# Fitting a helical minibinder to a GntR family regulator

How can a small protein cover an oily surface without stranding the charges around it? That was the chemical problem posed by this target, a GntR family transcriptional regulator from Acetobacteraceae. The largely helical site mixed aliphatic and aromatic side chains with acidic and basic ones. Burying nonpolar surface generally favors association, whereas taking a charge out of water is costly unless it finds a partner.

The target sequence, possibly one domain of the full protein: MSNATERAYQAIRQKIMDGSFPPGSPLREEMLAAEIGVSRTPVRDALRRLLADGLVESTRNYGTFVTEITGDDLHEVYHLRAMLEGYAARRAAQRITAEELAELGRLADEMENMEGPAEARIARFSTLNRDFHLTIVRAARSRRLEGMLGWVLQVPLVLLKQYRMQEWVNIERSNRQHREIIEALAAHNAEWAGLLVSAHLNATRPAALIAEAEAKAS

The starting binder, 94 residues long: DDDDDASVSARLALLIAALILRAMEEFEDGNDEAAAAILDMVEEILARLRERFRRRARRGGSTSLKNRFTKVFDNAIDDFRAALEDDEDDDDDD

Computed backbone of the complex, before any changes:
Amino acid sequence: MSNATERAYQAIRQKIMDGSFPPGSPLREEMLAAEIGVSRTPVRDALRRLLADGLVESTRNYGTFVTEITGDDLHEVYHLRAMLEGYAARRAAQRITAEELAELGRLADEMENMEGPAEARIARFSTLNRDFHLTIVRAARSRRLEGMLGWVLQVPLVLLKQYRMQEWVNIERSNRQHREIIEALAAHNAEWAGLLVSAHLNATRPAALIAEAEAKAS
Amino acid sequence: DDDDDASVSARLALLIAALILRAMEEFEDGNDEAAAAILDMVEEILARLRERFRRRARRGGSTSLKNRFTKVFDNAIDDFRAALEDDEDDDDDD
Repeated sequence: MSNATERAYQAIRQKIMDGSFPPGSPLREEMLAAEIGVSRTPVRDALRRLLADGLVESTRNYGTFVTEITGDDLHEVYHLRAMLEGYAARRAAQRITAEELAELGRLADEMENMEGPAEARIARFSTLNRDFHLTIVRAARSRRLEGMLGWVLQVPLVLLKQYRMQEWVNIERSNRQHREIIEALAAHNAEWAGLLVSAHLNATRPAALIAEAEAKAS
Repeated sequence: DDDDDASVSARLALLIAALILRAMEEFEDGNDEAAAAILDMVEEILARLRERFRRRARRGGSTSLKNRFTKVFDNAIDDFRAALEDDEDDDDDD
């Protein structure tokens, strides 16, 4: 990535993260280029990268916008994740290689040994946790599952930035659950692995999502 | 209104996911006609889900993760349909 593209990427990302560009707000290439002090091409490339990260969305008629996730979206996403990733774990248990198990172990070690302030640890945890789940999904050996889940696995990064997830992420519980999942996968026990992954996702649902669901039910 | 619509949308998305998983199981078992029939049901339900998202968009709602989810389901269904066609071609080698 060019230096100008990297500068544009980081500048736009920072404004999304600190709320200067609120959820749903438009991101216009010409205005961004002028503000950042680069031409439009590196801005376009930066927005393409942000789109791949899930931090922005693009529509044919309306351009590029900061991604917005509602409480109902979160509820739906986590239910779908629990179902689809649980099924992926069942398939992965029958197909996972020793190399893939070692990779899961490495990721679990890193998540257990993070240092620094809480916000930095949670941001790093979100990235490592995504890679952990993605490794399991890839071990399922199904393009259809990867297609359905590849996008949804970006949701934790958006939640971290939009809802300040650090207040309700339980890293210690998640790390214990990761070890149980690895054990079930290493045992090649499909039902056990599937149930553990589904339960893990239900246990990590954000408090804001639960509160909004309860408000709608009353 | 929008709150009720969101609850129905969540149930439809969950149903779509469950049916796609069932279709995958039937396909792996060699039951291509059953898999295709389930995908027909999925497409009908997905059409209802897309219409609910269009209604929200017409009322000025933002692009949401739900719209991206329906696109992901469409792509998965298209890929699945292609896999079913390849399987039928293999069966015609008499």

All structures and binding effects were computed with a model, and none was measured. Each design was compared with the reference, meaning the best design up to that point. The first reference was the starting binder, which could not be placed on the target with confidence.

## 1. Position 79

Mutating D to W at position 79, in the binder's third helix, lowered predicted affinity. A small acidic side chain gave way to a large aromatic one, but neither version had a reliable binding geometry, so contacts could not explain the difference. The starting binder remained the reference.

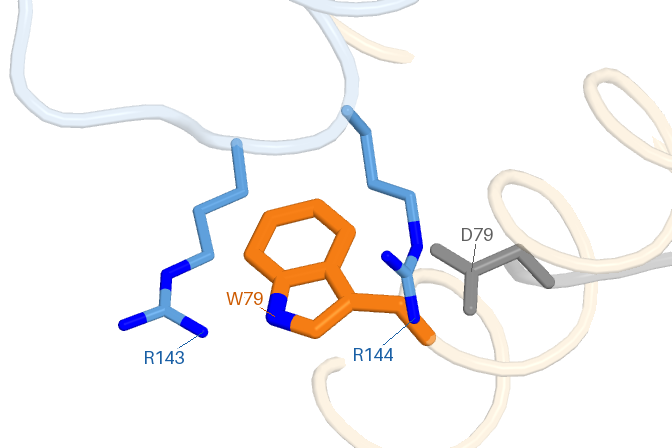
D to W at binder position 79 near target R143 and R144, with the old side chain in gray, the new one in orange and target residues in blue. Throughout, dashed lines are the polar contacts of just the one model drawn; the text follows the consensus of the predictions, so the two can differ.

## 2. Position 3

The mutation D to A at position 3 was predicted to be neutral. It removed one charge from the acidic loop at the binder's N terminus. Placement on the target stayed uncertain, and the mutation was not kept.

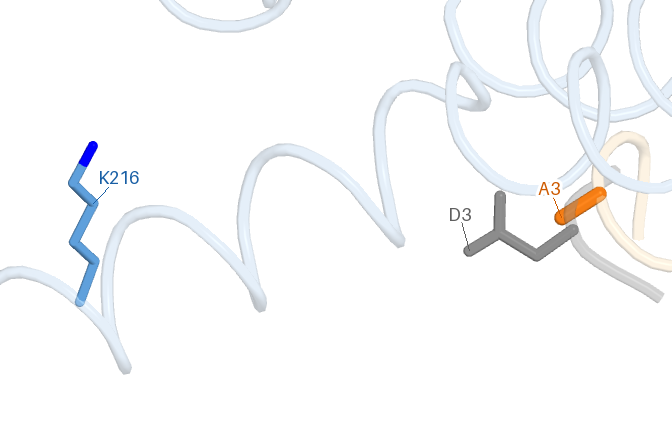
D to A at binder position 3, with target K216.

## 3. Positions 68 and 72

Combining R to Q at position 68 with V to E at position 72 gave a poorer predicted binder. The third helix lost a positive charge and traded a nonpolar side chain for an acid. Without a trustworthy complex before or after, the loss could not be traced to a contact or to either mutation. Both were discarded.

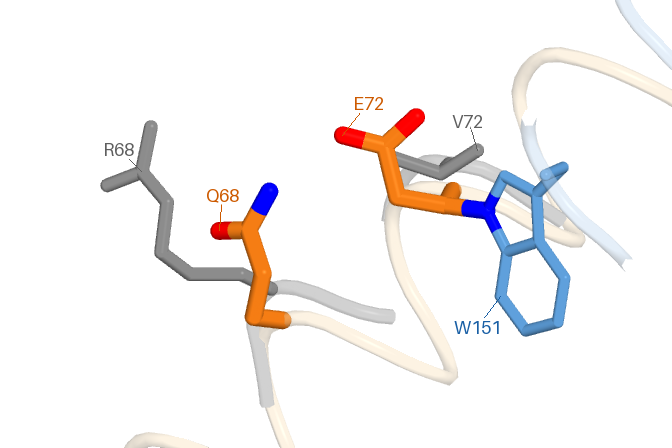
R to Q at binder position 68 and V to E at position 72 near target W151, with the old binder laid onto the new pose.

## 4. Positions 21 and 65

With L to V at position 21 and L to H at position 65, predicted binding was weaker. Valine shortened a side chain in the first helix and is less suited to helices than leucine, while histidine added polarity to the third. Either might have mattered, but the model still offered no dependable interface to inspect. The reference was unchanged.

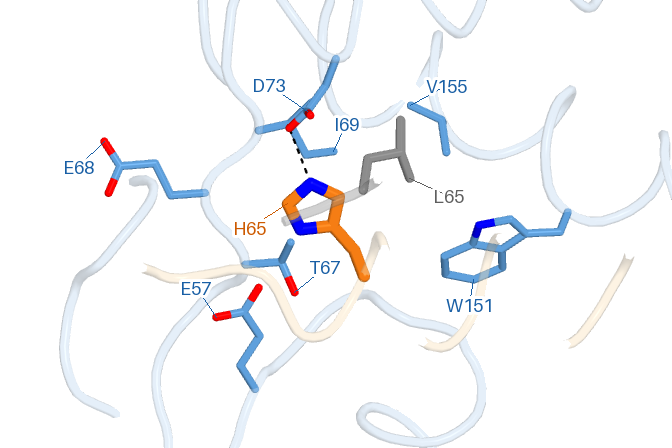
L to H at binder position 65, with target residues including I69, D73, W151 and V155.

## 5. Positions 14 and 25

The pair L to M at position 14 and E to Y at position 25 was predicted to be deleterious. In the first helix, a branched side chain became a more flexible one and an acid became an aromatic. How the binder docked remained unresolved, leaving the cause unknown, and neither mutation was retained.

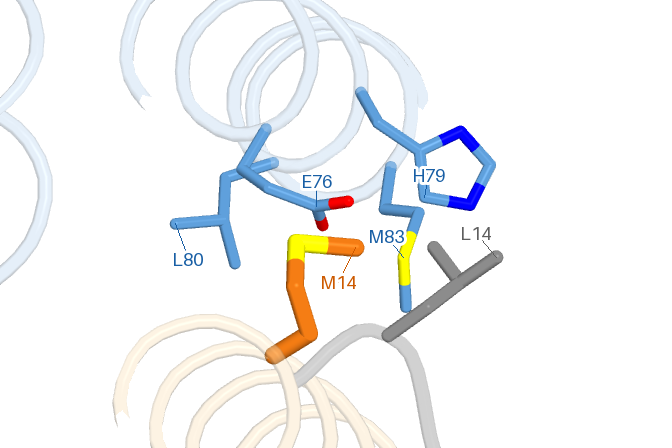
L to M at binder position 14, with target E76, H79, L80 and M83.

## 6. Positions 65 and 76

Predicted affinity rose with L to M at position 65 and A to V at position 76. The previously unplaced binder now adopted a credible pose, with both new residues of its third helix against the target. Binder M65 rested on target I69, D73 and W151, and binder V76 on target R144, G147 and M148.

Methionine's flexible chain may have adapted to the uneven surface beside the tryptophan, while valine may have filled the room that a target glycine leaves by having no side chain. The mutations arrived together, so neither could be credited alone. This design became the reference.

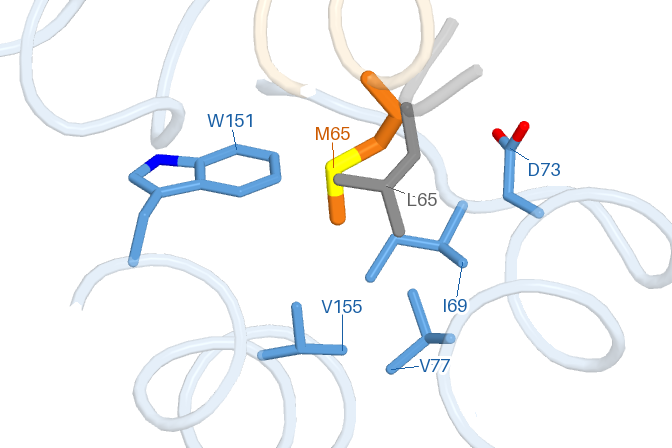
L to M at binder position 65, with target I69, D73, V77, W151 and V155.

## 7. Positions 27 and 62

Changing F to L at position 27 and S to L at position 62 made predicted affinity fall. In the reference, binder F27 in the first helix only grazed target R144, and binder S62 in a loop formed a hydrogen bond to target E57. The variant could no longer be docked reliably. Leucine cannot replace a hydroxyl as a partner for a carboxylate, which offered one possible cause, although the lost aromatic ring could also have contributed. The pair was dropped.

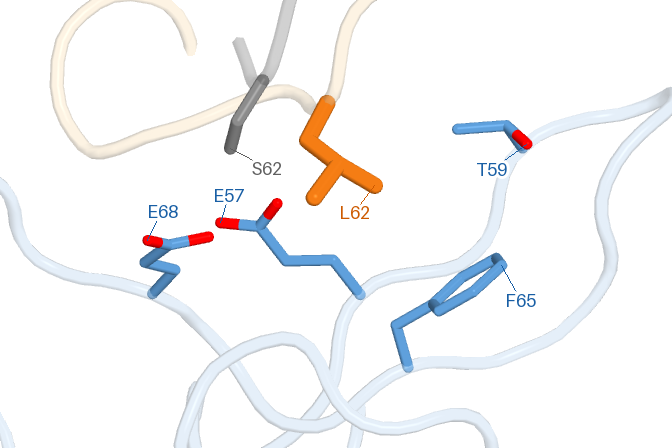
S to L at binder position 62, with target E57, T59, F65 and E68.

## 8. Positions 66 and 76

A design carrying K to R at position 66 and V to I at position 76 had lower predicted affinity. Both positions lay in the third helix. Binder K66 had formed salt bridges with target D73 and E76, also leaning against the latter, and binder V76 had fitted against target R144, G147 and M148. After mutation, the pose became uncertain.

Arginine kept the charge but changed its shape, and isoleucine added a carbon where space may have been tight. Even conservative substitutions can disturb a close fit, though the responsible one was not identified here. The reference stood.

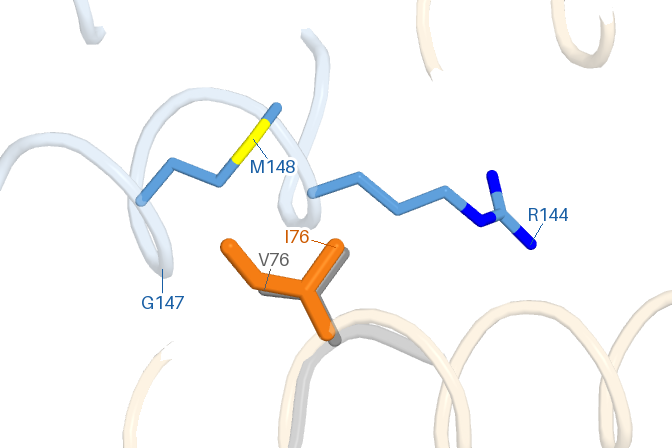
V to I at binder position 76 near target R144, G147 and M148, with the variant laid onto the earlier design's pose.

## 9. Positions 27 and 80

Predicted binding weakened when F to L at position 27 was paired with F to Y at position 80. Binder F80, in the third helix, had lain against target R144, which binder F27 touched lightly. The variant lost that well-defined placement. The position 27 mutation was shared with design 7, making it a suspect, but it was never tested alone, and tyrosine's added hydroxyl might also have been poorly accommodated. Both phenylalanines stayed.

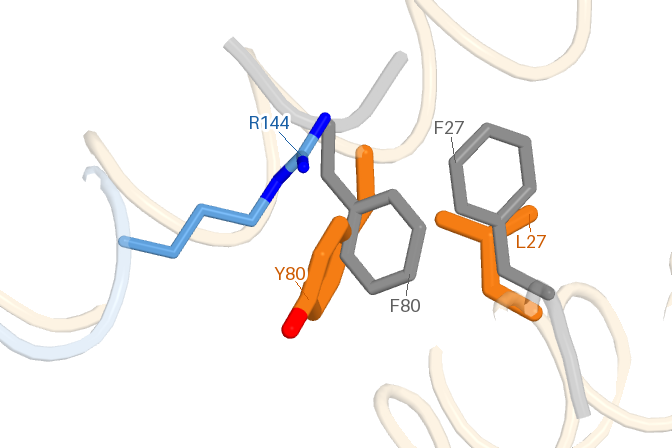
F to Y at binder position 80 and F to L at position 27, with target R144.

## 10. Position 13

The mutation A to L at position 13 gave a far better predicted binder. From the first helix, binder A13 had scarcely reached target L80, whereas L13 made full contact with both L80 and E76. Elsewhere, binder R68 gained a hydrogen bond to the backbone of target V56.

The likely explanation was that leucine filled a gap, meeting another leucine and the nonpolar stem of a glutamate. Because it was the only change, the large gain could be assigned to this mutation. The design became the reference.

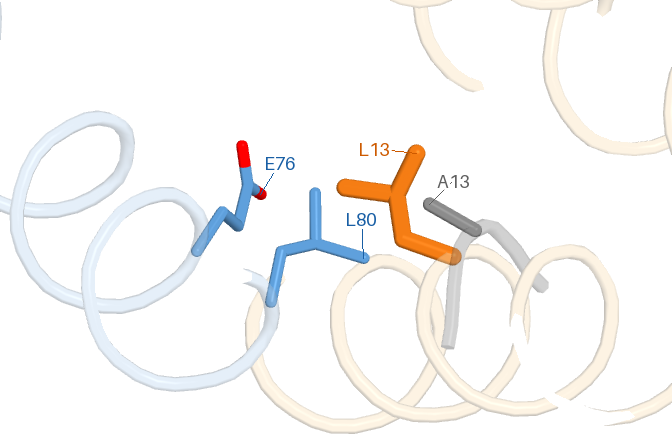
A to L at binder position 13, with target E76 and L80.

## 11. Position 10

Predicted affinity was higher with A to L at position 10. Binder A10, one helical turn from L13, had made only glancing contact with target E76. The leucine settled against both E76 and H79 of the target, probably extending the same packed surface. Even polar side chains offer carbon atoms for a leucine to cover. This design was carried forward as the reference.

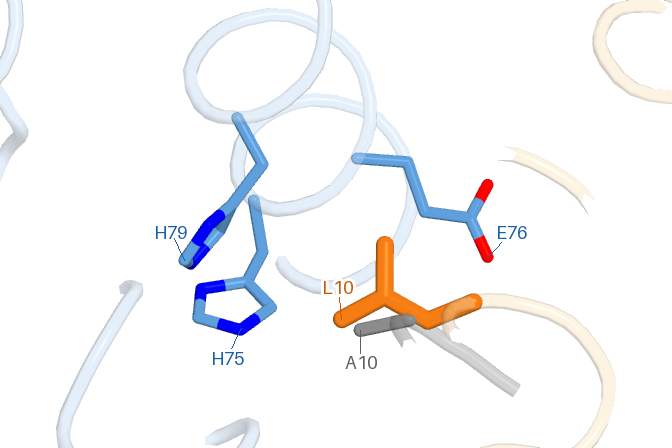
A to L at binder position 10, with target H75, E76 and H79.

## 12. Position 68

Substituting R to K at position 68 left predicted affinity about the same. In this reference, binder R68 lay against target G54 and W151. Lysine kept the tryptophan contact and formed a hydrogen bond to the backbone of target A52. Either long, positively charged side chain seemed able to lie along the aromatic ring, and arginine was retained.

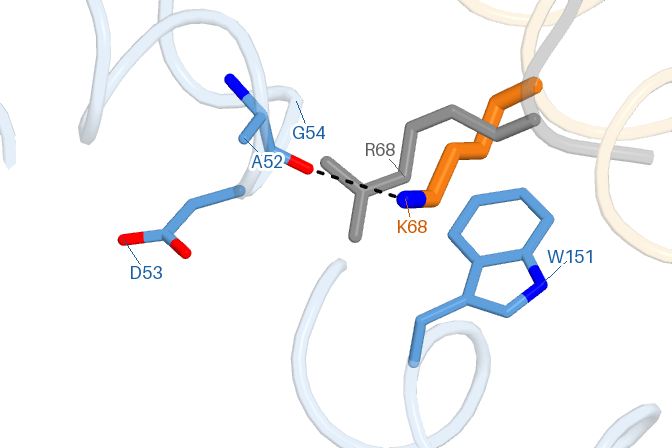
R to K at binder position 68, with target A52, D53, G54 and W151.

## 13. Positions 9 and 63

Together, S to H at position 9 and T to V at position 63 were predicted to be beneficial. Neither original residue had a persistent target contact. Binder H9, in the first helix, just brushed target E76, and binder V63, in a loop, still made no lasting contact. Binder K66, however, gained a salt bridge with target D72.

The mutated residues' own contacts explained little. An indirect adjustment of the loop or the pose was possible, but neither mutation was isolated. Both entered the new reference.

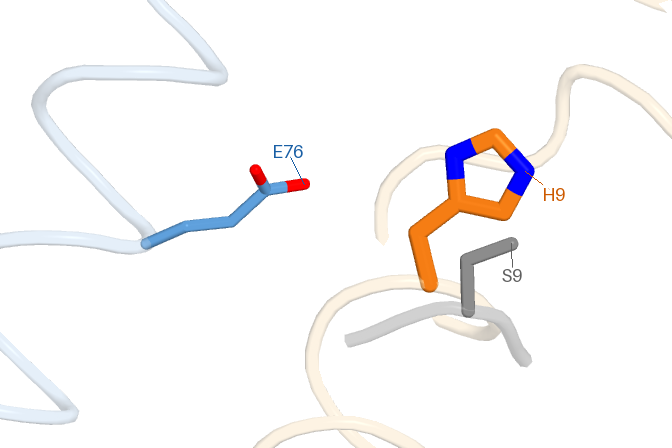
S to H at binder position 9, with target E76.

## 14. Positions 58 and 68

The combination of R to E at position 58 and R to K at position 68 was predicted to be neutral. Binder position 58, in the second helix, did not engage the target consistently with either charge. Binder R68 now had a hydrogen bond to the backbone of target D53, which lysine lost while staying against target W151. The reference was kept.

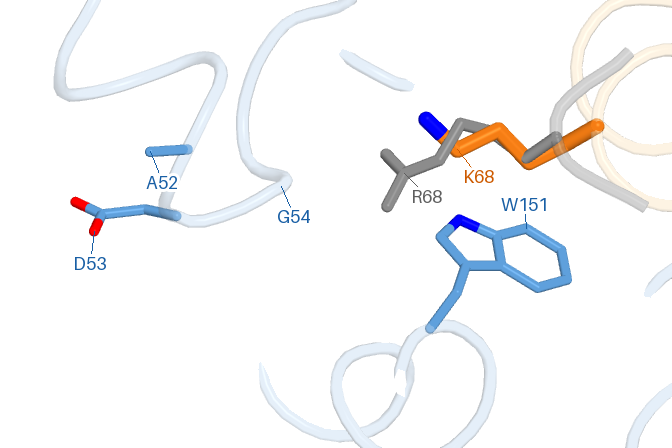
R to K at binder position 68, with target A52, D53, G54 and W151.

## 15. Position 68

On its own, R to K at position 68 produced no appreciable change in predicted binding. Again the bond to the target D53 backbone disappeared and the contact with target W151 persisted, suggesting that this hydrogen bond contributed little. Comparison with design 14 also implied that the charge reversal at binder position 58 had mattered little. Arginine stayed in place.

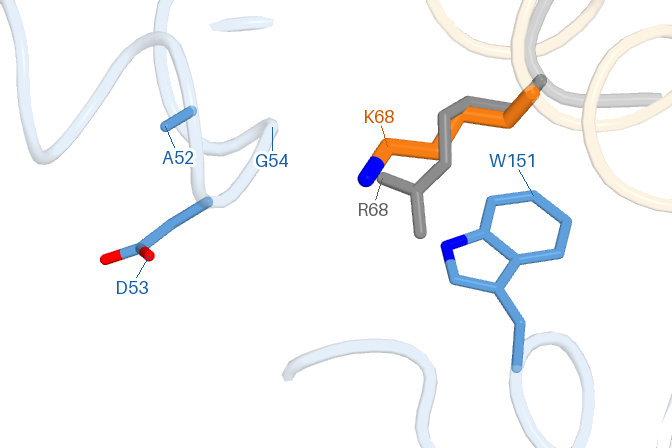
R to K at binder position 68, shown beside target A52, D53, G54 and W151.

## 16. Position 9

Predicted affinity held steady with H to I at position 9. Like histidine, isoleucine only skimmed target E76, and a new contact between binder L21 and target M83 brought no evident gain. Since an aliphatic residue served equally well, histidine's particular chemistry was probably not needed at this edge of the interface. The mutation was not adopted.

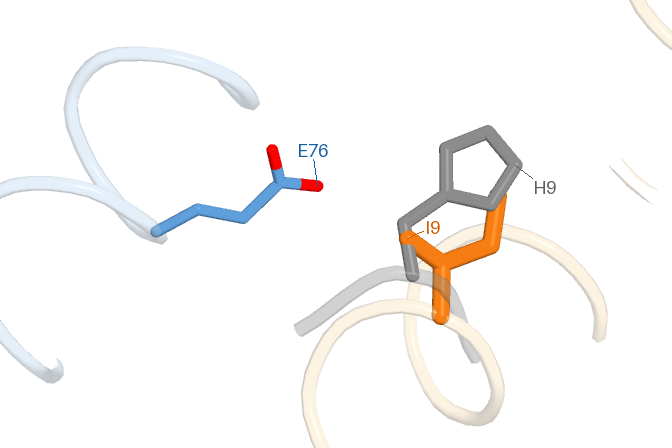
H to I at binder position 9, with target E76.

## 17. Position 59

The mutation R to K at position 59 gave neither a better nor a poorer predicted binder. It preserved the charge at a position in the second helix where neither residue held a stable contact with the target. The reference was unchanged.

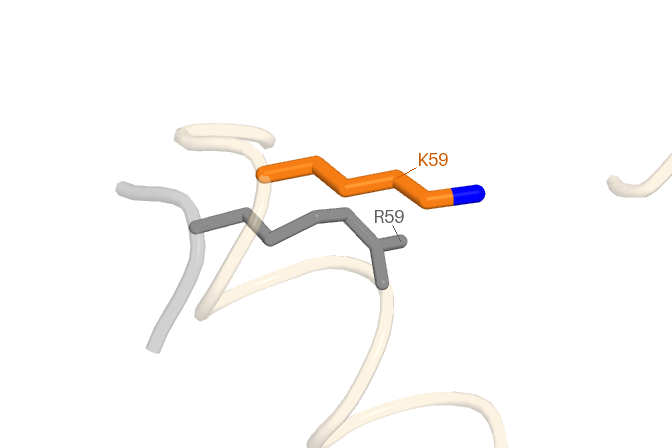
R to K at binder position 59, with no target residue close enough to be drawn.

## The resulting binder

Design 13 was the best overall, a far better predicted binder than the start and one with a confidently modelled interface. It carried H9, L10, L13, V63, M65 and V76 as its mutations.

Its sequence: DDDDDASVHLRLLLLIAALILRAMEEFEDGNDEAAAAILDMVEEILARLRERFRRRARRGGSVSMKNRFTKVFDNVIDDFRAALEDDEDDDDDD

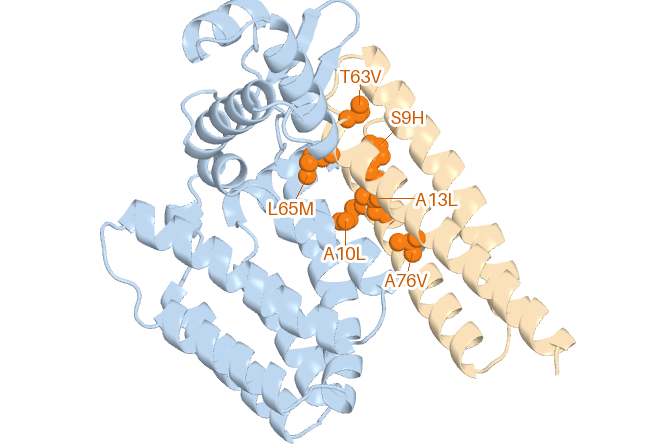
The whole final complex, with the target in pale blue, the binder in pale orange and side chains that differ from the start as orange spheres.

## What the predictions favored for this target

The predictions favored two binder helices with nonpolar faces. On the first, leucine was preferred to alanine at position 10 and especially at position 13, covering target E76, H79 and L80. Binder L14, A17, A18 and L21 continued that surface over target M83, L84 and Y87, while binder I20 and M24 reached target M148, R144 and L145. On the third helix, M65 and V76 were favored as a pair. With binder F69, V72, F73 and F80, they covered the region around target W151, M148 and R144.

Complementary charges bordered this core in the model. Binder K66 met target D72, D73 and E76, and binder R56 also met D72. Binder D79 paired with target R143 and R144, and binder E28 with target R91, while binder E25 formed a hydrogen bond to target Y87. Most of these roles were inferred from the structure rather than from single mutations. Binder position 68 accepted arginine or lysine against target W151, and positions 9, 58 and 59 tolerated the alternatives tried in the final reference.

The predictions argued against tryptophan in place of binder D79, although that comparison lacked a reliable pose. They also urged caution over making binder V72 or M65 polar, enlarging V76, or replacing F27, S62, K66 or F80, with the caveat that the unfavorable changes at these positions all came in pairs. The best-supported move was to lengthen small nonpolar side chains that fell just short of the target, while leaving the neighboring salt bridges intact.